Scientist: What surface does this antibody Fv cover on its target, a bacterial four helix bundle protein? Here are the sequences.

Target: MNDELKTNQHSALSTQSSAKPQVSAELKITDRSFSFSVRVVKLCQFLENKDRVSKTLANQLLRSGTSIGANIEEAQAGQSKADFIAKMSIARKEARETHYWLRLLKESEIVSEAQLSEVINEADEIIRILTAIVKTSQTRNSNAR

Starting Fv: VH: EVQLVQSGAEVKKPGASVKVSCKASGYTFTNRIIYWVRQAPGQGLEWIGEIETDGEYSNFNEKFKSRATLTVDTSTSTAYLELSSLRSEDTAVYYCARGLRLGYWGQGTLVTVSS VL: DIQMTQSPSSLSASVGDRVTITCKASQNIGDSLAWFQQKPGKAPKGLIRSASTLFSGVPSRFSGSGSGTDFTLTISSLQPEDFATYYCQQAFSYPLTFGQGTKVEIK

Modelled complex:
């Protein structure tokens, strides 16, 4: 019991897997989305010292990019499956918007493709993961009838 | 239309430095990335590095990082590549390029390094 | 570093031929691949970006396909002005790297 609590800070999310089939994906997505948010913050800091267009896009990117992880964190604290699905759906919407801003930066040559390719791929991966989580959670709701 | 005009051919001795210029015209110079690529005689293309036209960011192929300097003069819309401690294997045509994925190229600058 | 391997290294073809050149990346680069054409004594010219998007002014006989590690440049009906050396280039990560080139010669 007490040893579970000491290791639970790192493995608490993994012990939730028996109650929710996506706990392993959620643990990965929680860590990945936080790291992604850090990458977004650094990219926005880089952009803020450029021209007005770059700064304006940075503000949009910062809001959407950091909202992904924030909604995923709130989903972990949720008390119902419906609340979980709602928060994860919001996170997915923010991930799609973030992916759009990143592609816009690349196509406008405000940032080189090689600086952006990894963060764009990670945004795409986050979208795929969140899509699977939402779909699986919705399917389990349906099947409970 | 975008044009990139490079400085003329150069002959250098080993150990010297060379500075190649690349003047852009036709579009706003700022918020663009200038790429530098070289091609040794009869060989393929090799990326040297890149610099943003505001001069705030540059990145280099590690092979050149200790010897290459990239700079930009925004008042003249000109980018510069300086390569020091030249060796005979640095003999190549040096290109600047800009635009998405190296879409627009300068005419090239032949640098010959020989004793 | 991401290595880009082109094949063949050279080929001989006649006007009107369909020509296919392949490029393999040493790791997944998504669609971050460009193709260039270079004639002797000239700077390279962009043909394709993002694996399949033609640069402005490039004839429609050129096409690109692929994603991940395997990419193809196709010239559907070779023209006299298409005899050149072709390079692929990955833009996924630093350092940016090129294939070794494929020389297309007149048969």
């Amino acid at each position: 019991m007490n040893d579970e609590l000491k290791t639970n800070q790192h493995s608490a999310l993994s012990t939730q897997s028996s109650a929710k089939p996506q706990v392993s994906a959620e643990l990965k997505i929680t860590d990945r989305s936080f790291s992604f948010s850090v990458r977004v913050v650094k990219l926005c800091q880089f952009l803020e010292n450029k021209d007005r267009v770059s700064k304006t896009l940075a503000n949009q990117l910062l809001r959407s990019g950091t909202s992904i992880g924030a909604n995923i964190e709130e989903a972990q604290a949720g008390q119902s499956k419906a609340d979980f699905i709602a928060k994860m759906s919001i996170a997915r919407k923010e991930a799609r918007e973030t992916h759009y801003w990143l592609r816009l930066l690349k196509e406008s040559e405000i940032v080189s493709e090689a600086q952006l390719s990894e963060v764009i791929n990670e945004a795409d991966e986050i979208i795929r993961i969140l899509t699977a989580i939402v779909k699986t959670s919705q399917t389990r709701n349906s099947n409970a009838r | 239309e975008v044009q990139l005009v490079q400085s003329g051919a150069e002959v250098k001795k080993p150990g010297a430095s060379v500075k190649v210029s690349c003047k852009a015209s036709g579009y706003t110079f700022t918020n663009r990335i200038i790429y530098w690529v070289r091609q040794a005689p009869g060989q393929g293309l090799e990326w040297i590095g890149e610099i943003e036209t505001d001069g705030e960011y540059s990145n280099f192929n590690e092979k050149f990082k200790s010897r290459a300097t990239l700079t930009v003069d925004t008042s003249t819309s000109t980018a510069y590549l300086e390569l020091s401690s030249l060796r005979s294997e640095d003999t190549a045509v040096y290109y600047c390029a800009r635009g998405l994925r190296l879409g627009y190229w300068g005419q090239g600058t032949l640098v010959t390094v020989s004793s | 570093d991401i290595q880009m391997t082109q094949s063949p290294s050279s080929l001989s073809a006649s006007v009107g031929d369909r020509v296919t050149i392949t490029c393999k990346a040493s790791q997944n680069i998504g669609d971050s691949l460009a193709w260039f054409q270079q004639k002797p004594g000239k700077a390279p010219k962009g043909l394709i970006r993002s694996a399949s998007t033609l640069f402005s002014g490039v004839p429609s006989r050129f096409s690109g396909s692929g994603s991940g590690t395997d990419f193809t440049l196709t010239i559907s009906s070779l023209q006299p002005e298409d005899f050149a050396t072709y390079y692929c280039q990955q833009a996924f990560s630093y350092p940016l790297t090129f294939g070794q080139g494929t020389k297309v010669e007149i048969k």

Colleague: It covers helical surface and adjoining loops, around Phe46 to Asp51 and Lys106 to Asn121, a patch rich in charged and polar side chains. Binder residues carry HC or LC for the heavy or light chain, numbered sequentially along each, and target residues have no prefix. All structures and outcomes here come from prediction, with no binding measured.

Scientist: With the starting Fv as the baseline, what does HC R101Y with LC L96Y do?

Colleague: Predicted affinity falls sharply. In the baseline, HC Arg101 in CDR-H3 forms a salt bridge with Glu113, though it lies near the like charge of Lys106, and LC Leu96 in CDR-L3 grazes Ala114. The variant cannot be placed reliably on the target. Losing the salt bridge or adding bulky rings could be responsible.

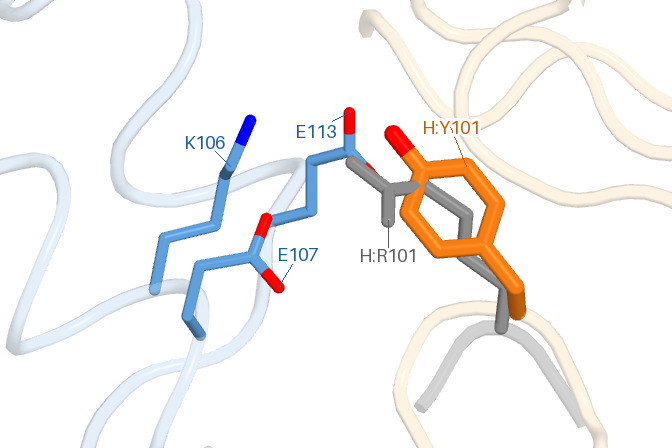
HC R101Y is overlaid on the baseline pose near Lys106, Glu107 and Glu113, with the old side chain gray, the new one orange and target residues blue. Only one of the repeated predictions is pictured each time, with dashes for its possible hydrogen bonds; a bond that most other predictions lack is treated as absent in the text.

Scientist: What about LC F92D/Y94F?

Colleague: It is strongly disfavored by the calculation. In CDR-L3, LC Phe92 rests against Ser117, Glu118 and Asn121, and its backbone hydrogen bonds to Ser117. LC Tyr94 hydrogen bonds to Ser112 and covers Ala114 and Gln115. No dependable pose emerges for the variant, but aspartate would put negative charge near Glu118, and phenylalanine lacks tyrosine's hydroxyl.

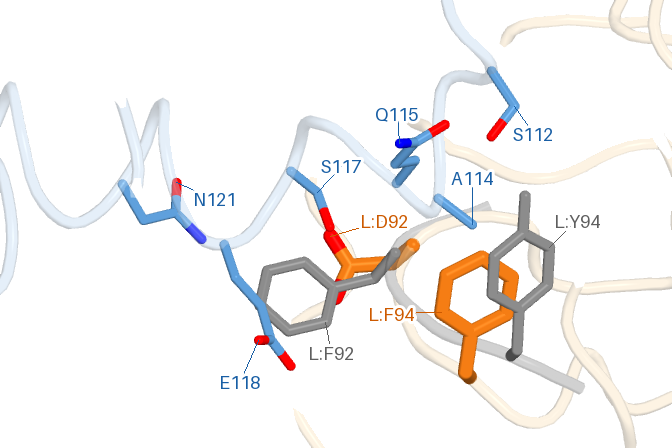
LC F92D/Y94F is shown with Ser112, Ala114, Gln115, Ser117, Glu118 and Asn121.

Scientist: How does HC E52M fare?

Colleague: It is predicted to diminish binding. HC Glu52 in CDR-H2 forms a salt bridge with Lys50, whereas methionine only brushes Phe46, Lys50 and Ile110. It seems to give up a charge pair without packing closely enough to compensate.

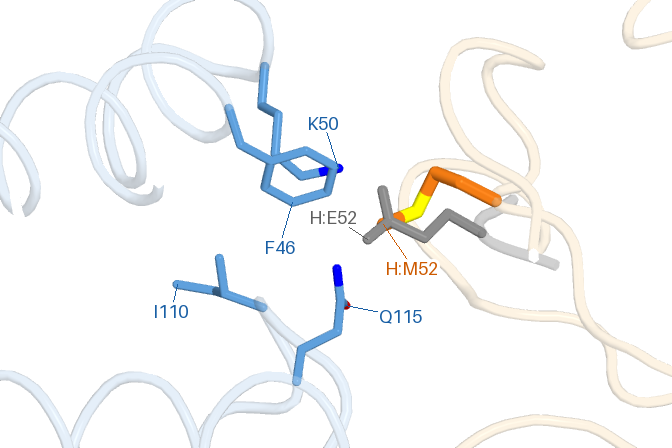
HC E52M is shown with Phe46, Lys50, Ile110 and Gln115.

Scientist: And HC I33K/E50T?

Colleague: That is computed to be highly unfavorable. Both original residues meet Ser112, HC Ile33 in CDR-H1 by packing and HC Glu50 in CDR-H2 through a hydrogen bond. The variant's placement is uncertain. Threonine may be too short to keep that bond, and lysine brings a charge to a position that held a nonpolar group.

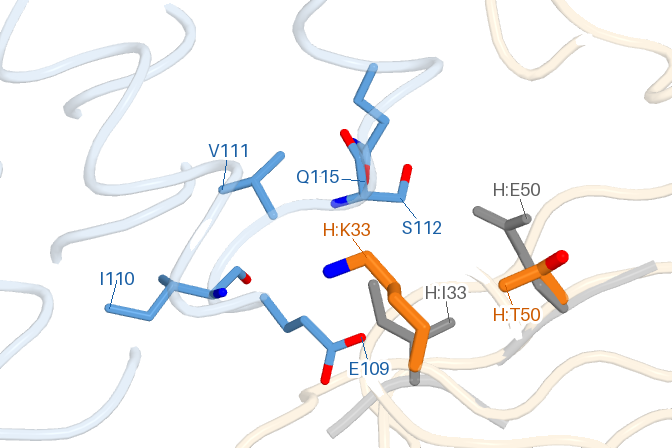
HC I33K/E50T is overlaid on the baseline pose beside Glu109 through Ser112 and Gln115.

Scientist: What happens with LC R49Y/S93M?

Colleague: Predicted affinity falls a long way. LC Arg49, a framework residue, makes a salt bridge with Glu107, while LC Ser93 in CDR-L3 only skims Ala114 and Ser117. Tyrosine cannot keep the charge pair, which is a plausible cost, but there is no trustworthy pose and the methionine may contribute too.

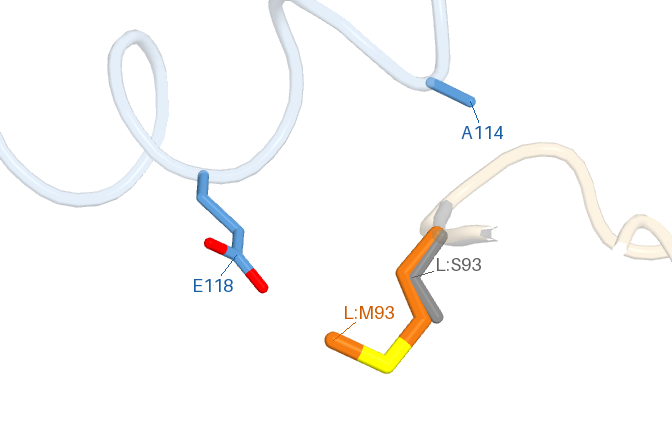
LC S93M is overlaid on the baseline pose near Ala114 and Glu118.

Scientist: What of HC G99L with LC L96H?

Colleague: The calculation strongly disfavors it. HC Gly99 in CDR-H3 makes only marginal contact with Glu109, as LC Leu96 does with Ala114, and the variant has no reliable placement. These slight contacts don't explain so large an effect.

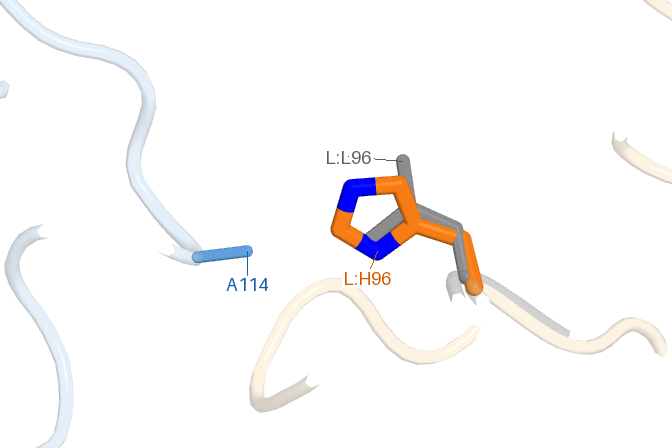
LC L96H is overlaid on the baseline pose next to Ala114.

Scientist: And HC N31W/G99R?

Colleague: Predicted affinity is about unchanged, so the baseline stays. HC Asn31 in CDR-H1 hydrogen bonds to Asp51, while tryptophan finds no lasting contact. HC Arg99 lightly reaches Lys106, Glu109 and Glu113. Either the Asp51 bond matters little or the changes offset each other. HC position 99 can apparently take a long side chain, so size alone there is unlikely to explain the previous variant.

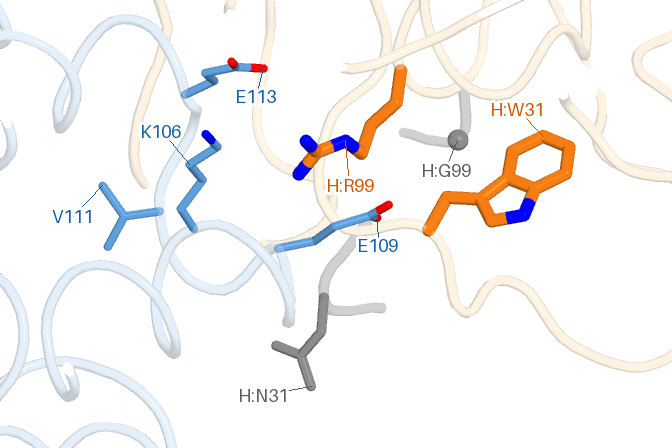
HC N31W/G99R is shown with Lys106, Glu109, Val111 and Glu113, with the old binder overlaid on the new pose.

Scientist: How about LC F92V/S93H?

Colleague: It is predicted to diminish binding greatly. Valine probably cannot span Ser117, Glu118 and Asn121 as the LC Phe92 ring does, and histidine adds bulk where LC Ser93 sits by Ala114. With no credible pose for the variant, either explanation remains open.

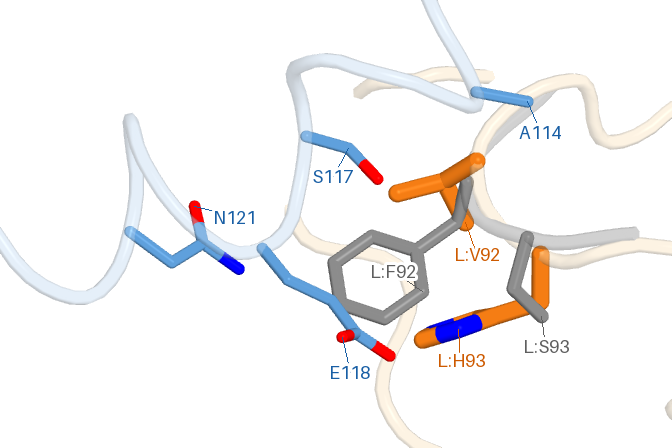
LC F92V/S93H is overlaid on the baseline pose with Ala114, Ser117, Glu118 and Asn121.

Scientist: What does LC Y94K do by itself?

Colleague: Predicted affinity falls steeply. This change alone is enough to leave the complex without a dependable pose. LC Tyr94 combines a hydroxyl for Ser112 with a flat ring against Ala114 and Gln115, and a flexible, charged lysine presumably cannot fill both roles.

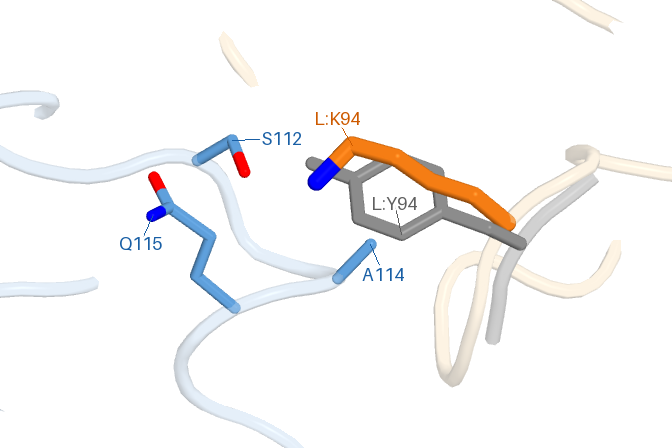
LC Y94K is shown with Ser112, Ala114 and Gln115.

Scientist: And LC R49E/S93Q?

Colleague: It is computed to be very unfavorable. Glutamate would turn the salt bridge between LC Arg49 and Glu107 into a repulsion, though the new contacts cannot be modelled reliably. Both variants lacking this arginine do poorly, but both also replace LC Ser93, so the arginine's role isn't isolated.

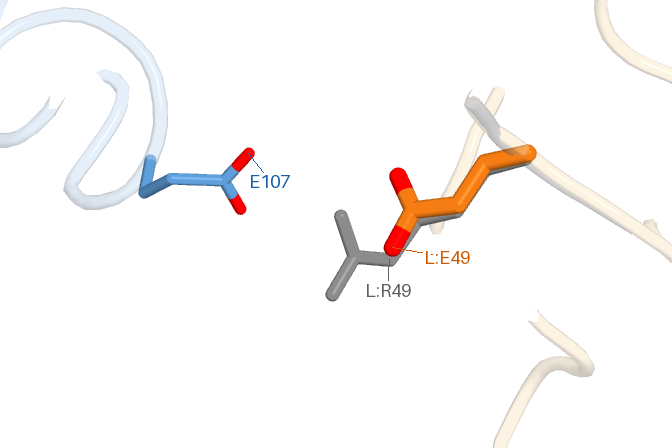
LC R49E is overlaid on the baseline pose beside Glu107.

Scientist: What about LC S32Y/A91S?

Colleague: It is predicted to boost binding and becomes the baseline. LC Ser32 in CDR-L1 hydrogen bonds to Glu113, whereas tyrosine spreads across Lys106, Glu113 and Ser117. In CDR-L3, LC Ser91 keeps alanine's packing against Glu113, and adds a hydrogen bond to it and a backbone-to-backbone bond with Ala114. Glu113 thus keeps a polar partner while gaining a ring beside it, so the changes may complement each other.

Elsewhere, HC Tyr57 gains a hydrogen bond to Gln115, LC Asp31 no longer sits near the like charge of Glu113, and LC Phe92 loses its packing with Glu118.

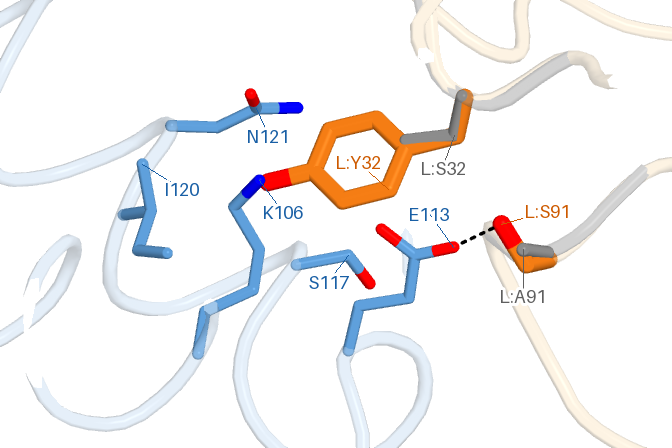
LC S32Y/A91S is shown with Lys106, Glu113, Ser117, Ile120 and Asn121, with the old binder overlaid on the new pose.

Scientist: From there, what does HC G55T with LC G30N do?

Colleague: Predicted affinity rises, and both changes carry forward. Neither glycine, in CDR-H2 and CDR-L1 respectively, contacts the target consistently. HC Thr55 now just reaches Asn49 and Lys50, and LC Asn30 grazes Asn121. The salt bridge from HC Asp54 to Lys50, also seen at the start, reappears, while HC Tyr57 loses its bond to Gln115. The new residues' contacts are faint, so replacing flexible glycines may help by steadying the loops.

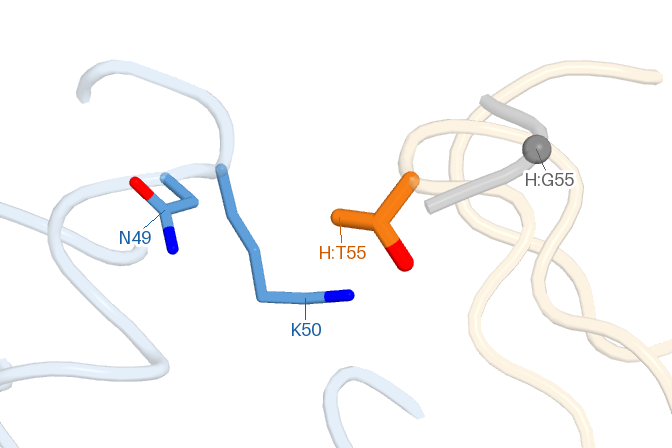
HC G55T is shown with Asn49 and Lys50, with the old binder overlaid on the new pose.

Scientist: How does HC R32Y/L100F fare?

Colleague: It is heavily disfavored by the calculation. In this baseline, HC Arg32 in CDR-H1 and HC Leu100 in CDR-H3 both lightly touch Glu109. Tyrosine keeps that touch, phenylalanine loses it, and the bond from HC Asn31 to Asp51 disappears. Removing positive charge near an acidic loop may matter, but the contacts hardly account for the size of the drop.

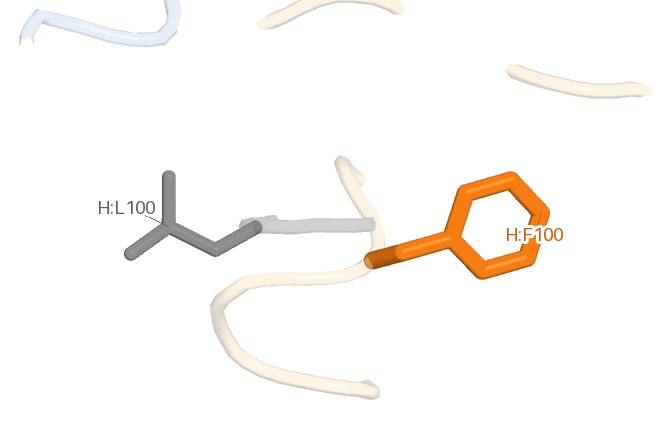
HC L100F is shown with the old binder overlaid on the new pose and no target residue near enough to draw.

Scientist: And HC E52Y?

Colleague: Predicted affinity rises sharply, making this the baseline. By this stage HC Glu52 lies against Phe46 and hydrogen bonds to Gln115, besides pairing with Lys50. Tyrosine gives up the salt bridge but keeps the other contacts, adding packing against Val111 and a hydrogen bond to the Ser112 backbone. Nearby, HC Asp54 settles against Lys50, HC Thr55 against Asn49, and HC Asn59 hydrogen bonds to Gln115.

Methionine also removes the charge, on an earlier baseline, yet is disfavored. The gain therefore probably comes from a rigid ring that fills the site and carries a hydrogen-bonding tip.

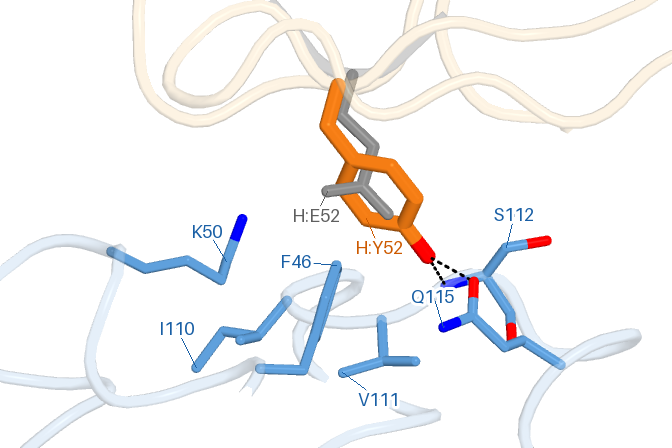
HC E52Y is shown with Phe46, Lys50, Ile110, Val111, Ser112 and Gln115.

Scientist: What happens with HC Y52R/L102F?

Colleague: That is computed to be strongly unfavorable. Arginine hydrogen bonds to the Ile110 backbone but loses the tyrosine's contacts and presses against Lys50, another positive charge. The HC Thr55 contact with Asn49 and the HC Asn59 bond to Gln115 go too. HC position 102 in CDR-H3 has no persistent target contact with either side chain, so arginine is the likelier cause, though an indirect effect of phenylalanine is possible.

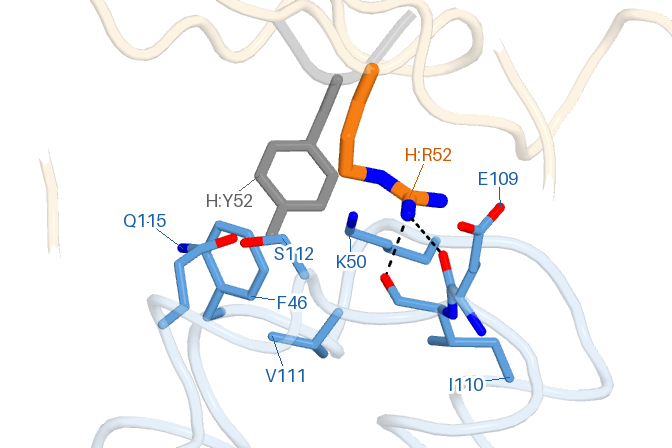
HC Y52R is shown with Phe46, Lys50, Glu109 through Ser112, and Gln115.

Scientist: What about HC I33L?

Colleague: It is computed to be roughly neutral, and the baseline keeps isoleucine. Leucine preserves the packing against Ser112 and adds some against Glu109, with no evident benefit. The position seems to tolerate a similar aliphatic side chain.

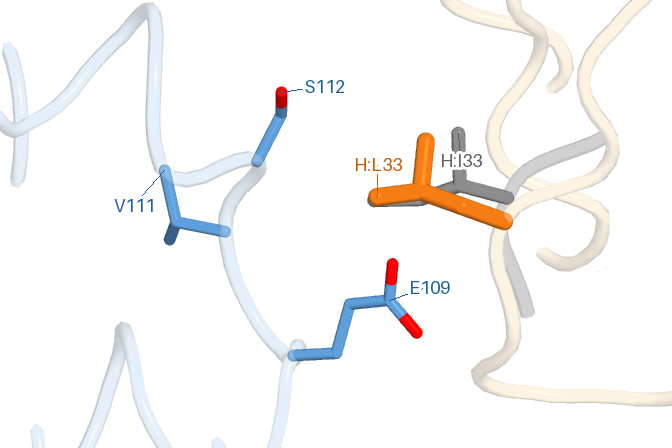
HC I33L is shown with Glu109, Val111 and Ser112.

Scientist: Which design comes out best overall?

Colleague: The one carrying HC E52Y/G55T and LC G30N/S32Y/A91S. Its predicted binding is far better than the starting Fv's, and its interface is modelled with confidence.

Its sequence is: VH: EVQLVQSGAEVKKPGASVKVSCKASGYTFTNRIIYWVRQAPGQGLEWIGEIYTDTEYSNFNEKFKSRATLTVDTSTSTAYLELSSLRSEDTAVYYCARGLRLGYWGQGTLVTVSS VL: DIQMTQSPSSLSASVGDRVTITCKASQNINDYLAWFQQKPGKAPKGLIRSASTLFSGVPSRFSGSGSGTDFTLTISSLQPEDFATYYCQQSFSYPLTFGQGTKVEIK

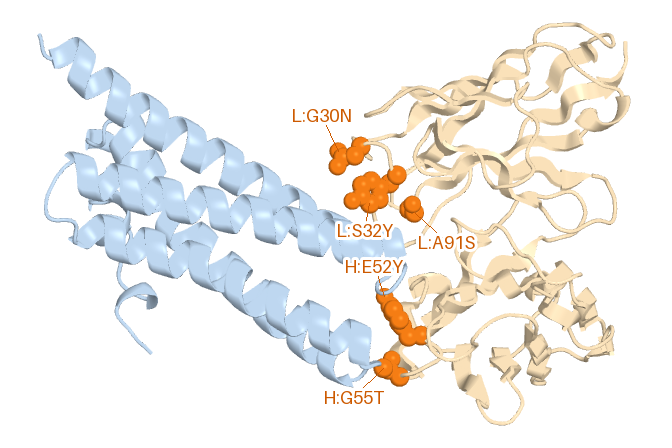
The whole final complex is shown with the target pale blue, the binder pale orange and the side chains that differ from the start as orange spheres.

Scientist: So what does this target want from a binder?

Colleague: The predictions favor aromatic packing combined with hydrogen bonds, centered on Ser112 to Ser117. The clearest cases, each supported by a single change, are tyrosine at HC 52, reaching Phe46, Val111, Ser112 and Gln115, and tyrosine at LC 94, over Ser112, Ala114 and Gln115. LC Tyr32 and LC Ser91 are favored as a pair around Glu113. So are the small polar HC Thr55 and LC Asn30 at the edges, the latter hydrogen bonding to Asn121 in the final model.

Less directly, the predictions favor keeping a ring at LC 92, isoleucine or leucine at HC 33, and HC Glu50 beside Ser112. Charges are matched in the final model, with HC Asp54 at Lys50 and both LC Arg49 and HC Arg101 at Glu107.

They argue against methionine or, probably, arginine at HC 52, lysine at LC 94, and acids facing Glu107 or Glu118. Larger residues at LC 93 and rings at LC 96 also call for caution, though these, like the acids, appear only alongside other changes.